Target, an antibiotic biosynthesis monooxygenase from Eubacteriales (possibly one domain of the protein): MELKKYDGKPQFIEELVFRIAPGQVARYLDLEAELFSEPLAHRTGFLGGETWVSADHEGEVTSLYFWESEEAYHSLDQVWLGGQKQKMGELMGDDAVFVRAGHTTDRRFRVREFR

Starting binder, a 75-residue miniprotein: MVEKAVEKIDDPKLRKYLVVVIEEYIEEESDDPLFELIIYGGVEIPVSMRKKDGFAYADVLYKGKKYELKIDLNQ

Predicted structure:
């Protein structure tokens, strides 16, 4: 098990929420890996990502991207990022519907242990 | 009320810990989102919290799924 994402103490976490058409979640996850997580895997300041499938809203998928800092996140080539977003939109079409986006500041990550 | 919102989580001790964490977030003066990692029983349980339109939301990653806990702040 590799825990480096949280051991890196992310200071900036981006959240993206989509609703994915029935039967298309696996395809969405494969495309997210190809277009975003894999190209980012060795970028300085990127700590990793994870994707959560909703228990409450069928087809809703949340992707989280963990960065060492807000500066690292903003250092991304915006032309490249826009291109990847456009490619995802072209490949998924109506099968992926944007719901919301959000992010935390670098002061808004906490860890608490309970016994 | 937070206690009602956590009822969909099937571990009674985790429910208690979630109430502590979520109530503290609700009581904060800031509405900025908060990501809290709960470590419980050797397991990491992310809790992503935000406030919007008179509600607090806590998204809990638990047993491989995201559970959205919704709390009305206007009680």
């Amino acid at each position: 098990m590799e825990l480096k994402k949280y051991d890196g103490k992310p200071q900036f976490i981006e959240e993206l929420v989509f609703r994915i058409a029935p039967g298309q979640v696996a395809r969405y996850l494969d495309l997210e890996a190809e277009l975003f997580s894999e190209p980012l895997a060795h970028r300085t300041g990127f700590l990793g990502g994870e994707t959560w499938v909703s228990a409450d809203h069928e087809g809703e998928v949340t992707s989280l991207y963990f960065w060492e800092s807000e500066e690292a996140y903003h250092s991304l080539d915006q032309v490249w990022l826009g291109g990847q977003k456009q490619k995802m939109g072209e490949l998924m079409g109506d099968d992926a519907v944007f719901v919301r986006a959000g992010h935390t500041t670098d002061r808004r990550f906490r860890v608490r242990e309970f016994r | 009320m937070v206690e009602k919102a956590v009822e969909k989580i099937d571990d009674p001790k985790l429910r208690k810990y979630l109430v502590v964490v979520i109530e503290e977030y609700i009581e904060e003066e800031s509405d900025d989102p908060l990501f809290e990692l709960i470590i419980y029983g050797g397991v990491e349980i992310p809790v992503s919290m935000r406030k919007k339109d008179g509600f607090a939301y806590a998204d809990v990653l638990y047993k491989g799924k995201k559970y959205e806990l919704k709390i009305d702040l206007n009680q």

The site centers on the target's arginine-rich C-terminal stretch, Arg108 to Arg115, which pairs with the binder's first strand and meets its second helix. The binder's fourth strand runs along target residues Trp52 to His57, and target Tyr6, Ile13 and Phe66 offer nonpolar surface. All structures and binding outcomes here come from computation, not experiment. Each variant is built on, and compared with, the best design so far, called the incumbent.

## Variant 1: positions 34, 36 and 50

The binder receives phenylalanine in place of Leu34, aspartate in place of Glu36 and tyrosine in place of Arg50. In the first strand, Leu34 rests on target Arg108 and Arg110, and Glu36 forms salt bridges with target Arg110 and Arg112. Second-strand Arg50 lies near the like charge of target Arg100.

Predicted binding deteriorates sharply. Phe34 adds target Phe109 and Asp36 keeps both bridges, but Tyr50 finds no stable partner, and binder Glu28 and Asp59 each lose a salt bridge. No single mutation can be blamed.

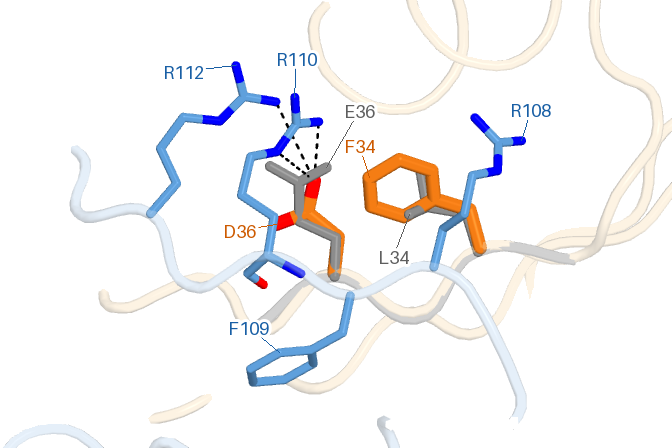
Phenylalanine for Leu34 and aspartate for Glu36 by target Arg108 to Arg110 and Arg112, with old side chains (overlaid on the new pose) gray, new ones orange and target residues blue. Dashes in these pictures mark polar contacts in a single prediction; a bond that most other predictions lack is treated as absent in the text.

## Variant 2: positions 28, 35 and 40

This variant has isoleucine in place of Glu28, methionine in place of Phe35 and arginine in place of Tyr40. Glu28, in a loop, pairs with target Arg108 and Arg110. In the first strand, Phe35 nestles among target Tyr6, Ile13, Trp52, Phe66 and Phe109, while Tyr40 grazes target Phe114 and Arg115.

In the model, the variant binds far less favorably than the incumbent. It has no reliable placement, so its contacts cannot be interpreted.

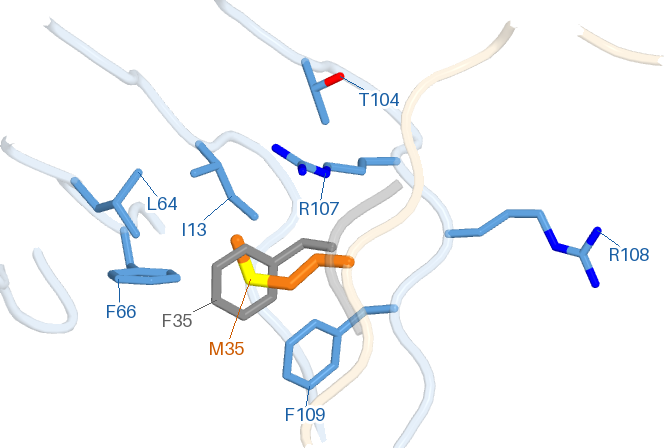
Methionine for Phe35, with target residues including Ile13, Phe66 and Phe109.

## Variant 3: position 65

Glycine goes in place of Lys65, a fourth-strand residue lying against target Ala55.

This amounts to a large downgrade in predicted binding, and the docking arrangement is uncertain. Glycine removes the side chain and favors strand structure poorly, so it may loosen the segment that pairs with the target.

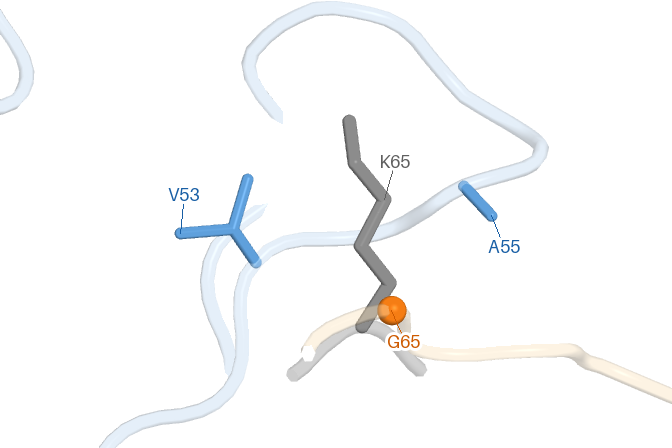
Glycine for Lys65, overlaid on the earlier pose, beside target Val53 and Ala55.

## Variant 4: position 35

Methionine in place of Phe35, the ring set within the target's nonpolar cluster, is now the only mutation.

The computed outcome, relative to the incumbent, is a heavy loss. Met35 keeps its backbone hydrogen bonds and touches target Ile13 and Phe109, but gives up Tyr6, Trp52 and Phe66. A flexible chain probably cannot fill this aromatic pocket as a broad ring does. This mutation alone could account for the result of variant 2.

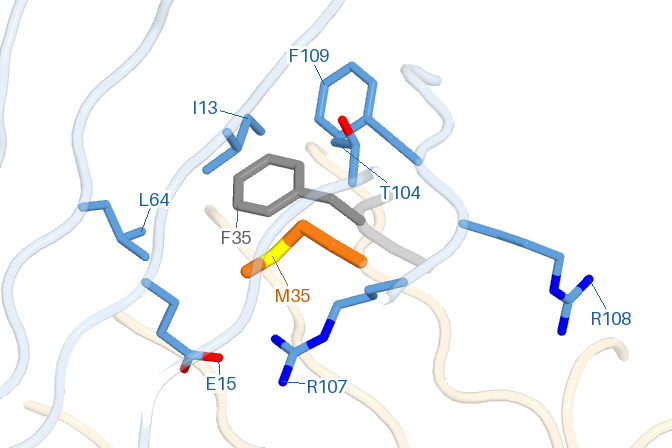
Methionine for Phe35, with target residues including Ile13, Leu64 and Phe109.

## Variant 5: position 48

The second strand takes arginine in place of Ser48, which only brushes target Glu15.

The mutation makes the binder stickier in the prediction. Arg48 lies against target Glu15 and forms a salt bridge with it, although binder Glu36 loses its bridge to target Arg110. The long, positive side chain apparently reaches a carboxylate that serine leaves unused. This variant becomes the incumbent.

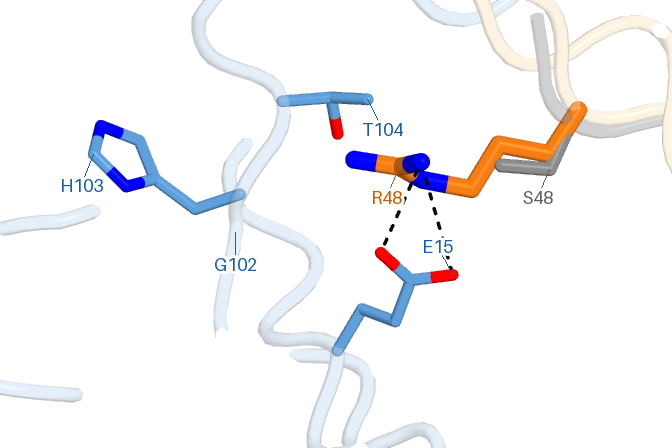
Arginine for Ser48, with target Glu15 and Gly102 to Thr104.

## Variant 6: position 66

Serine goes in place of Lys66 in the fourth strand. The lysine contacts target Trp52, Ser54 and Thr62 and pairs with Glu60, but also sits near positively charged Arg100.

The result is a gain in predicted binding. Ser66 retains the Trp52 contact and the backbone hydrogen bonds to target Val53 and Ala55, while binder Arg48 now reaches target Trp52 and Leu64. Relief from crowding and repulsion may outweigh the lost salt bridge. Ser66 joins Arg48 in the incumbent.

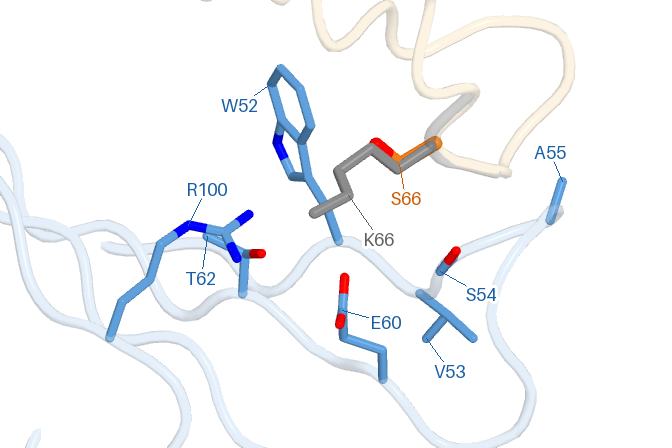
Serine for Lys66, with target Trp52 to Ala55, Glu60, Thr62 and Arg100.

## Variant 7: position 32

The loop before the first strand takes valine in place of Asp32, which has a backbone hydrogen bond with target Arg108.

Modelled binding weakens against the incumbent. Val32 preserves that bond and adds packing with target Thr105 and Arg108, so the contacts do not explain the decline.

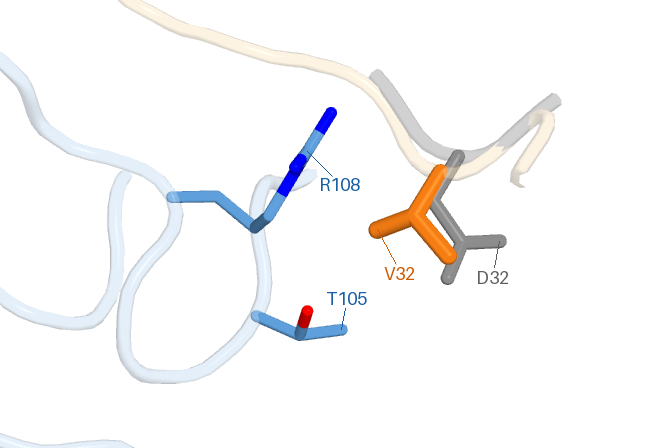
Valine for Asp32, beside target Thr105 and Arg108.

## Variant 8: positions 8, 34 and 50

Glutamate goes in place of Lys8, with phenylalanine in place of both Leu34 and Arg50. Lys8, in a loop, pairs with target Asp56; Leu34 rests on target Arg108 and Arg110; Arg50 lies near target Arg100.

The modelled variant binds less favorably than the incumbent. Phe34 again adds target Phe109, and Phe50 scarcely reaches Arg100. Glu8 turns attraction to target Asp56 into repulsion, a plausible cause, though not an isolated one.

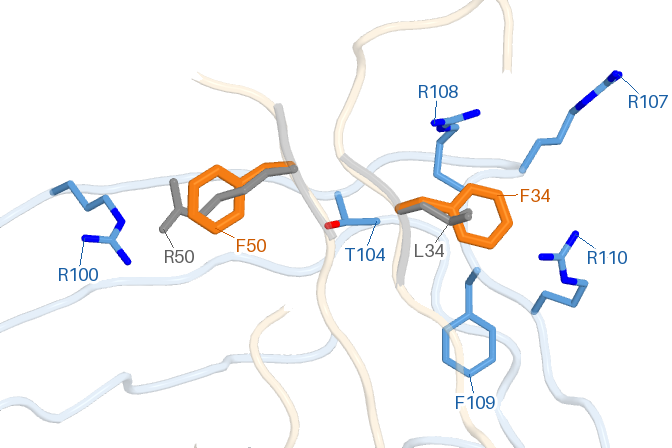
Phenylalanine for Leu34 and Arg50, with target residues including Arg100 and Arg108 to Arg110.

## Variant 9: position 21

The second helix takes serine in place of Val21, which leans on target Phe114.

The mutation is best regarded as neutral for predicted binding and is not kept. Ser21 only skims target Arg110, Arg112 and Phe114. Binder Tyr17 and Ile38 also cover Phe114, which may make the valine dispensable.

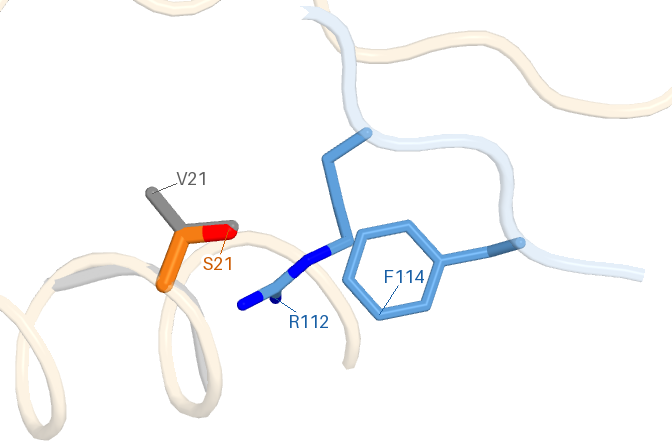
Serine for Val21, near target Arg112 and Phe114.

## Variant 10: positions 32, 36 and 56

The binder receives leucine in place of Asp32, valine in place of Glu36 and valine in place of Ala56. Asp32 has its backbone bond with target Arg108, and Glu36 touches target Arg110 and pairs with Arg112. Third-strand Ala56 has no lasting target contact.

Against the incumbent, the computed outcome is a gain. Leu32 keeps the backbone bond and lies along target Arg108, Val36 and binder Val21 meet target Arg112, and Val56 stays off the interface. Nonpolar side chains may suit the hydrocarbon stems of these arginines, and valine favors strands. Yet valine alone at position 32 lowers predicted binding, and credit cannot be assigned. All three mutations are carried forward.

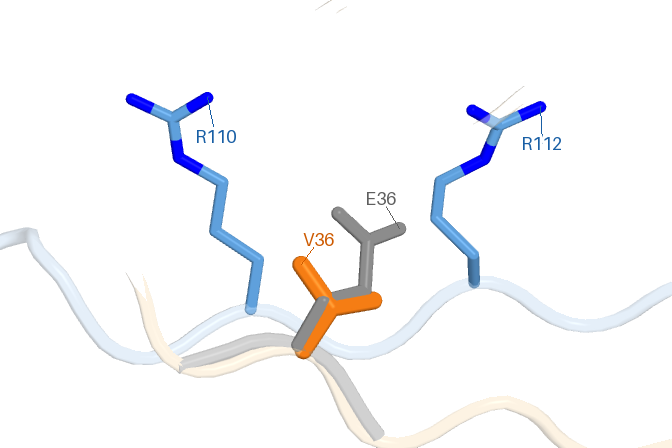
Valine for Glu36, beside target Arg110 and Arg112.

## Variant 11: position 33

Leucine goes in place of Pro33, a loop residue with a backbone hydrogen bond to target Arg108.

The binder is predicted to be much less sticky. Leu33 touches target Arg107 and still bonds with Arg108, but binder Leu32 loses its own bond there, and binder Pro46 and Arg48 shed contacts. Proline's rigidity probably sets the entry into the first strand.

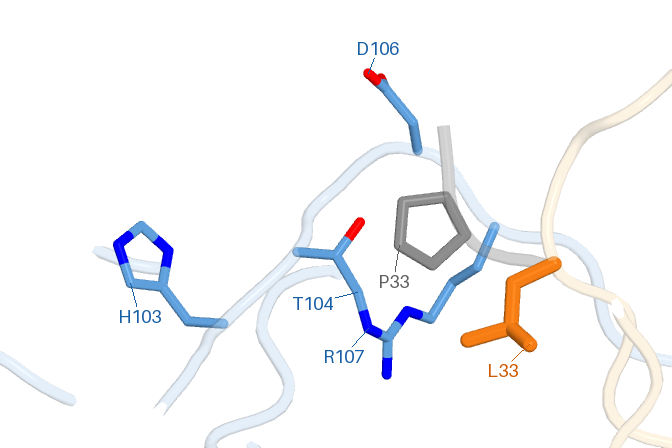
Leucine for Pro33, with target His103, Thr104, Asp106 and Arg107.

## Variant 12: position 28

Leucine goes in place of Glu28, the loop residue bridging target Arg108 and Arg110.

The result is a loss of predicted binding. Leu28 makes only glancing contact with either arginine, suggesting that this position needs negative charge more than nonpolar bulk.

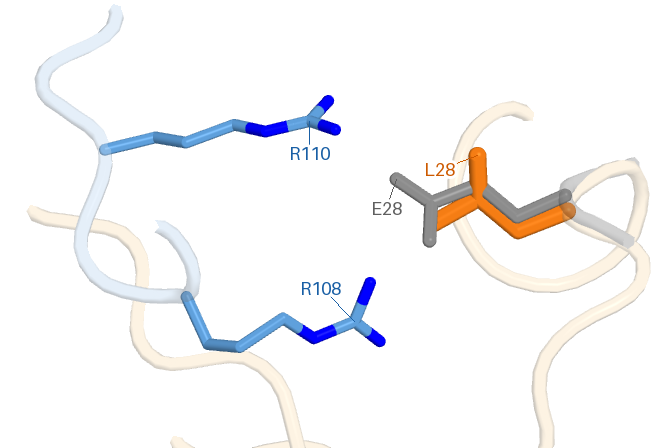
Leucine for Glu28, near target Arg108 and Arg110.

## Variant 13: positions 33, 48 and 66

This variant has aspartate in place of Pro33, histidine in place of Arg48 and isoleucine in place of Ser66. Pro33 bonds with target Arg108; Arg48 engages target Glu15, Trp52 and Leu64; Ser66 adjoins target Trp52, Val53 and Ala55.

Predicted binding deteriorates steeply, with no trustworthy pose. Each mutation removes a residue favored in an earlier comparison, but their effects cannot be separated.

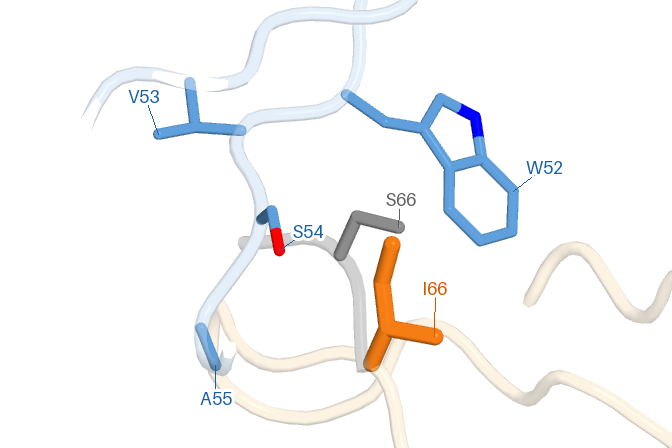
Isoleucine for Ser66, beside target Trp52 to Ala55.

## Variant 14: position 68

The fourth strand takes phenylalanine in place of Glu68, which has a backbone hydrogen bond with target Asp56 and another hydrogen bond with His57.

In the model, the variant binds about as favorably as the incumbent, which stays. Phe68 keeps the backbone bond and lies against both target residues, perhaps trading a polar interaction for packing of similar worth.

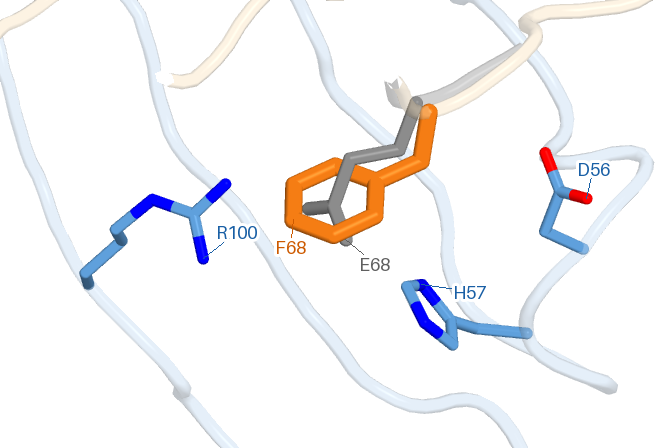
Phenylalanine for Glu68, with target Asp56, His57 and Arg100.

## Variant 15: position 40

The first strand takes phenylalanine in place of Tyr40, which by now rests on target Phe114.

This counts as neutral for predicted binding, and tyrosine stays. Phe40 makes the same contact, so the hydroxyl seems to contribute little.

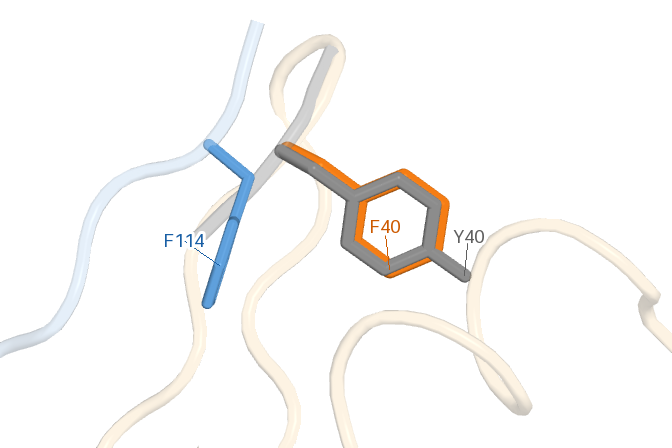
Phenylalanine for Tyr40, beside target Phe114.

## Variant 16: positions 24, 60 and 65

Tyrosine goes in place of both Glu24 and Val60, with phenylalanine in place of Lys65. Glu24, in the second helix, pairs with target Arg112; third-strand Val60 grazes target Trp52; Lys65 lies against target Ala55.

The computed outcome is a large loss relative to the incumbent. Phe65 adds target Val53, but Tyr60 remains marginal and Tyr24 finds no partner. The salt bridges from binder positions 24 and 8 both disappear, which may contribute, though no mutation is isolated.

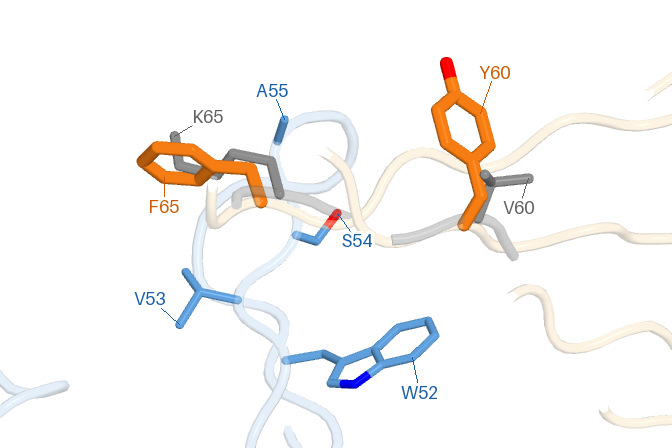
Phenylalanine for Lys65 and tyrosine for Val60, with target Trp52 to Ala55.

## Variant 17: position 59

The third strand takes phenylalanine in place of Asp59, which is just within reach of target Trp52.

The binder is predicted to be about as sticky as before, so aspartate stays. Phe59 does settle against Trp52, but binder Pro46, Arg48, Leu61 and Ser66 already surround that ring, perhaps leaving little to gain.

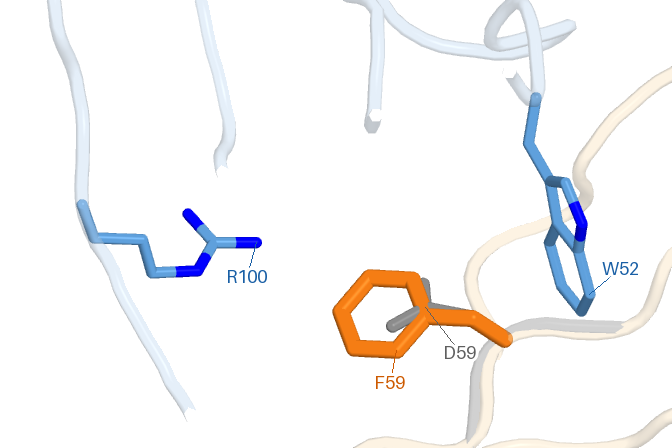
Phenylalanine for Asp59, with target Trp52 and Arg100.

## Variant 18: position 68

Histidine goes in place of Glu68, the hydrogen-bonding partner of target Asp56 and His57.

The result is a loss of modelled binding. His68 keeps the Asp56 bond, touches target His57 and forms hydrogen bonds with target Ser54 and Glu60. These contacts do not explain the decline, especially since phenylalanine is tolerated here.

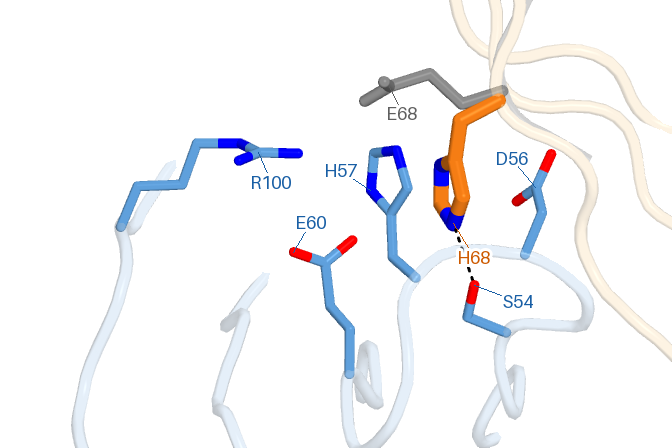
Histidine for Glu68, with target Ser54, Asp56, His57, Glu60 and Arg100.

## Variant 19: position 46

The second strand takes glycine in place of Pro46, which contacts target Tyr6 and Trp52.

Predicted binding falls below that of the incumbent. Gly46 loses Tyr6 and hardly reaches Trp52, though binder Phe35 and Asp59 now touch the tryptophan. Proline's ring probably supplies packing and rigidity that glycine cannot.

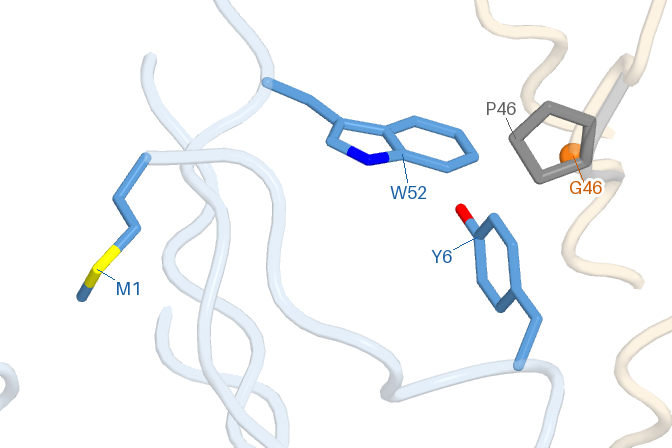
Glycine for Pro46, with target Met1, Tyr6 and Trp52.

## Final design

The best design overall is variant 10: MVEKAVEKIDDPKLRKYLVVVIEEYIEEESDLPLFVLIIYGGVEIPVRMRKKDGFVYADVLYKGKSYELKIDLNQ

It differs from the start at Leu32, Val36, Arg48, Val56 and Ser66. It is predicted to bind far better, with a confidently modelled interface.

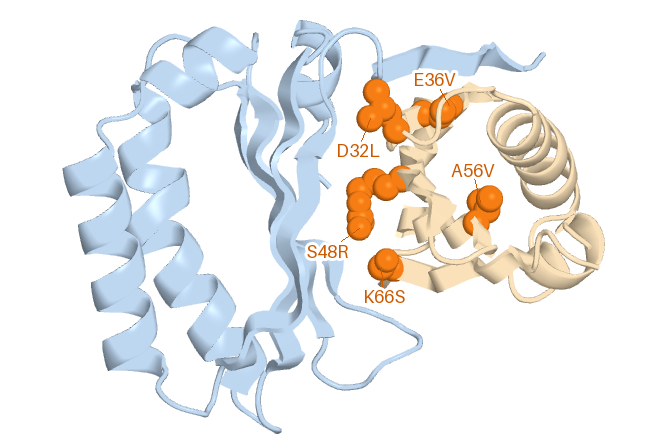
The final complex, with the target pale blue, the binder pale orange and side chains that differ from the start as orange spheres.

## What the target wants

The predictions favor a binder that pairs its backbone with two target segments, Arg108 to Phe114 and Val53 to Ala55. Binder position 35 calls for an aromatic ring among target Tyr6, Ile13, Phe66 and Phe109. Position 48 favors arginine facing target Glu15, position 28 an acid facing target Arg108 and Arg110, and position 66 serine over lysine. Proline is preferred at positions 33 and 46.

With less certainty, since the mutations were made in groups, the predictions support Leu32 and Val36 along the target's arginines, and retaining the salt bridges from binder Lys8 and Glu24. Binder positions 21, 40 and 59 tolerate the substitutions tried, and position 68 accepts phenylalanine but fares worse with histidine.

The predictions argue against glycine at binder positions 46 and 65, methionine at 35, leucine at 28 or 33, and valine alone at 32. Extra contacts do not by themselves bring better predicted binding.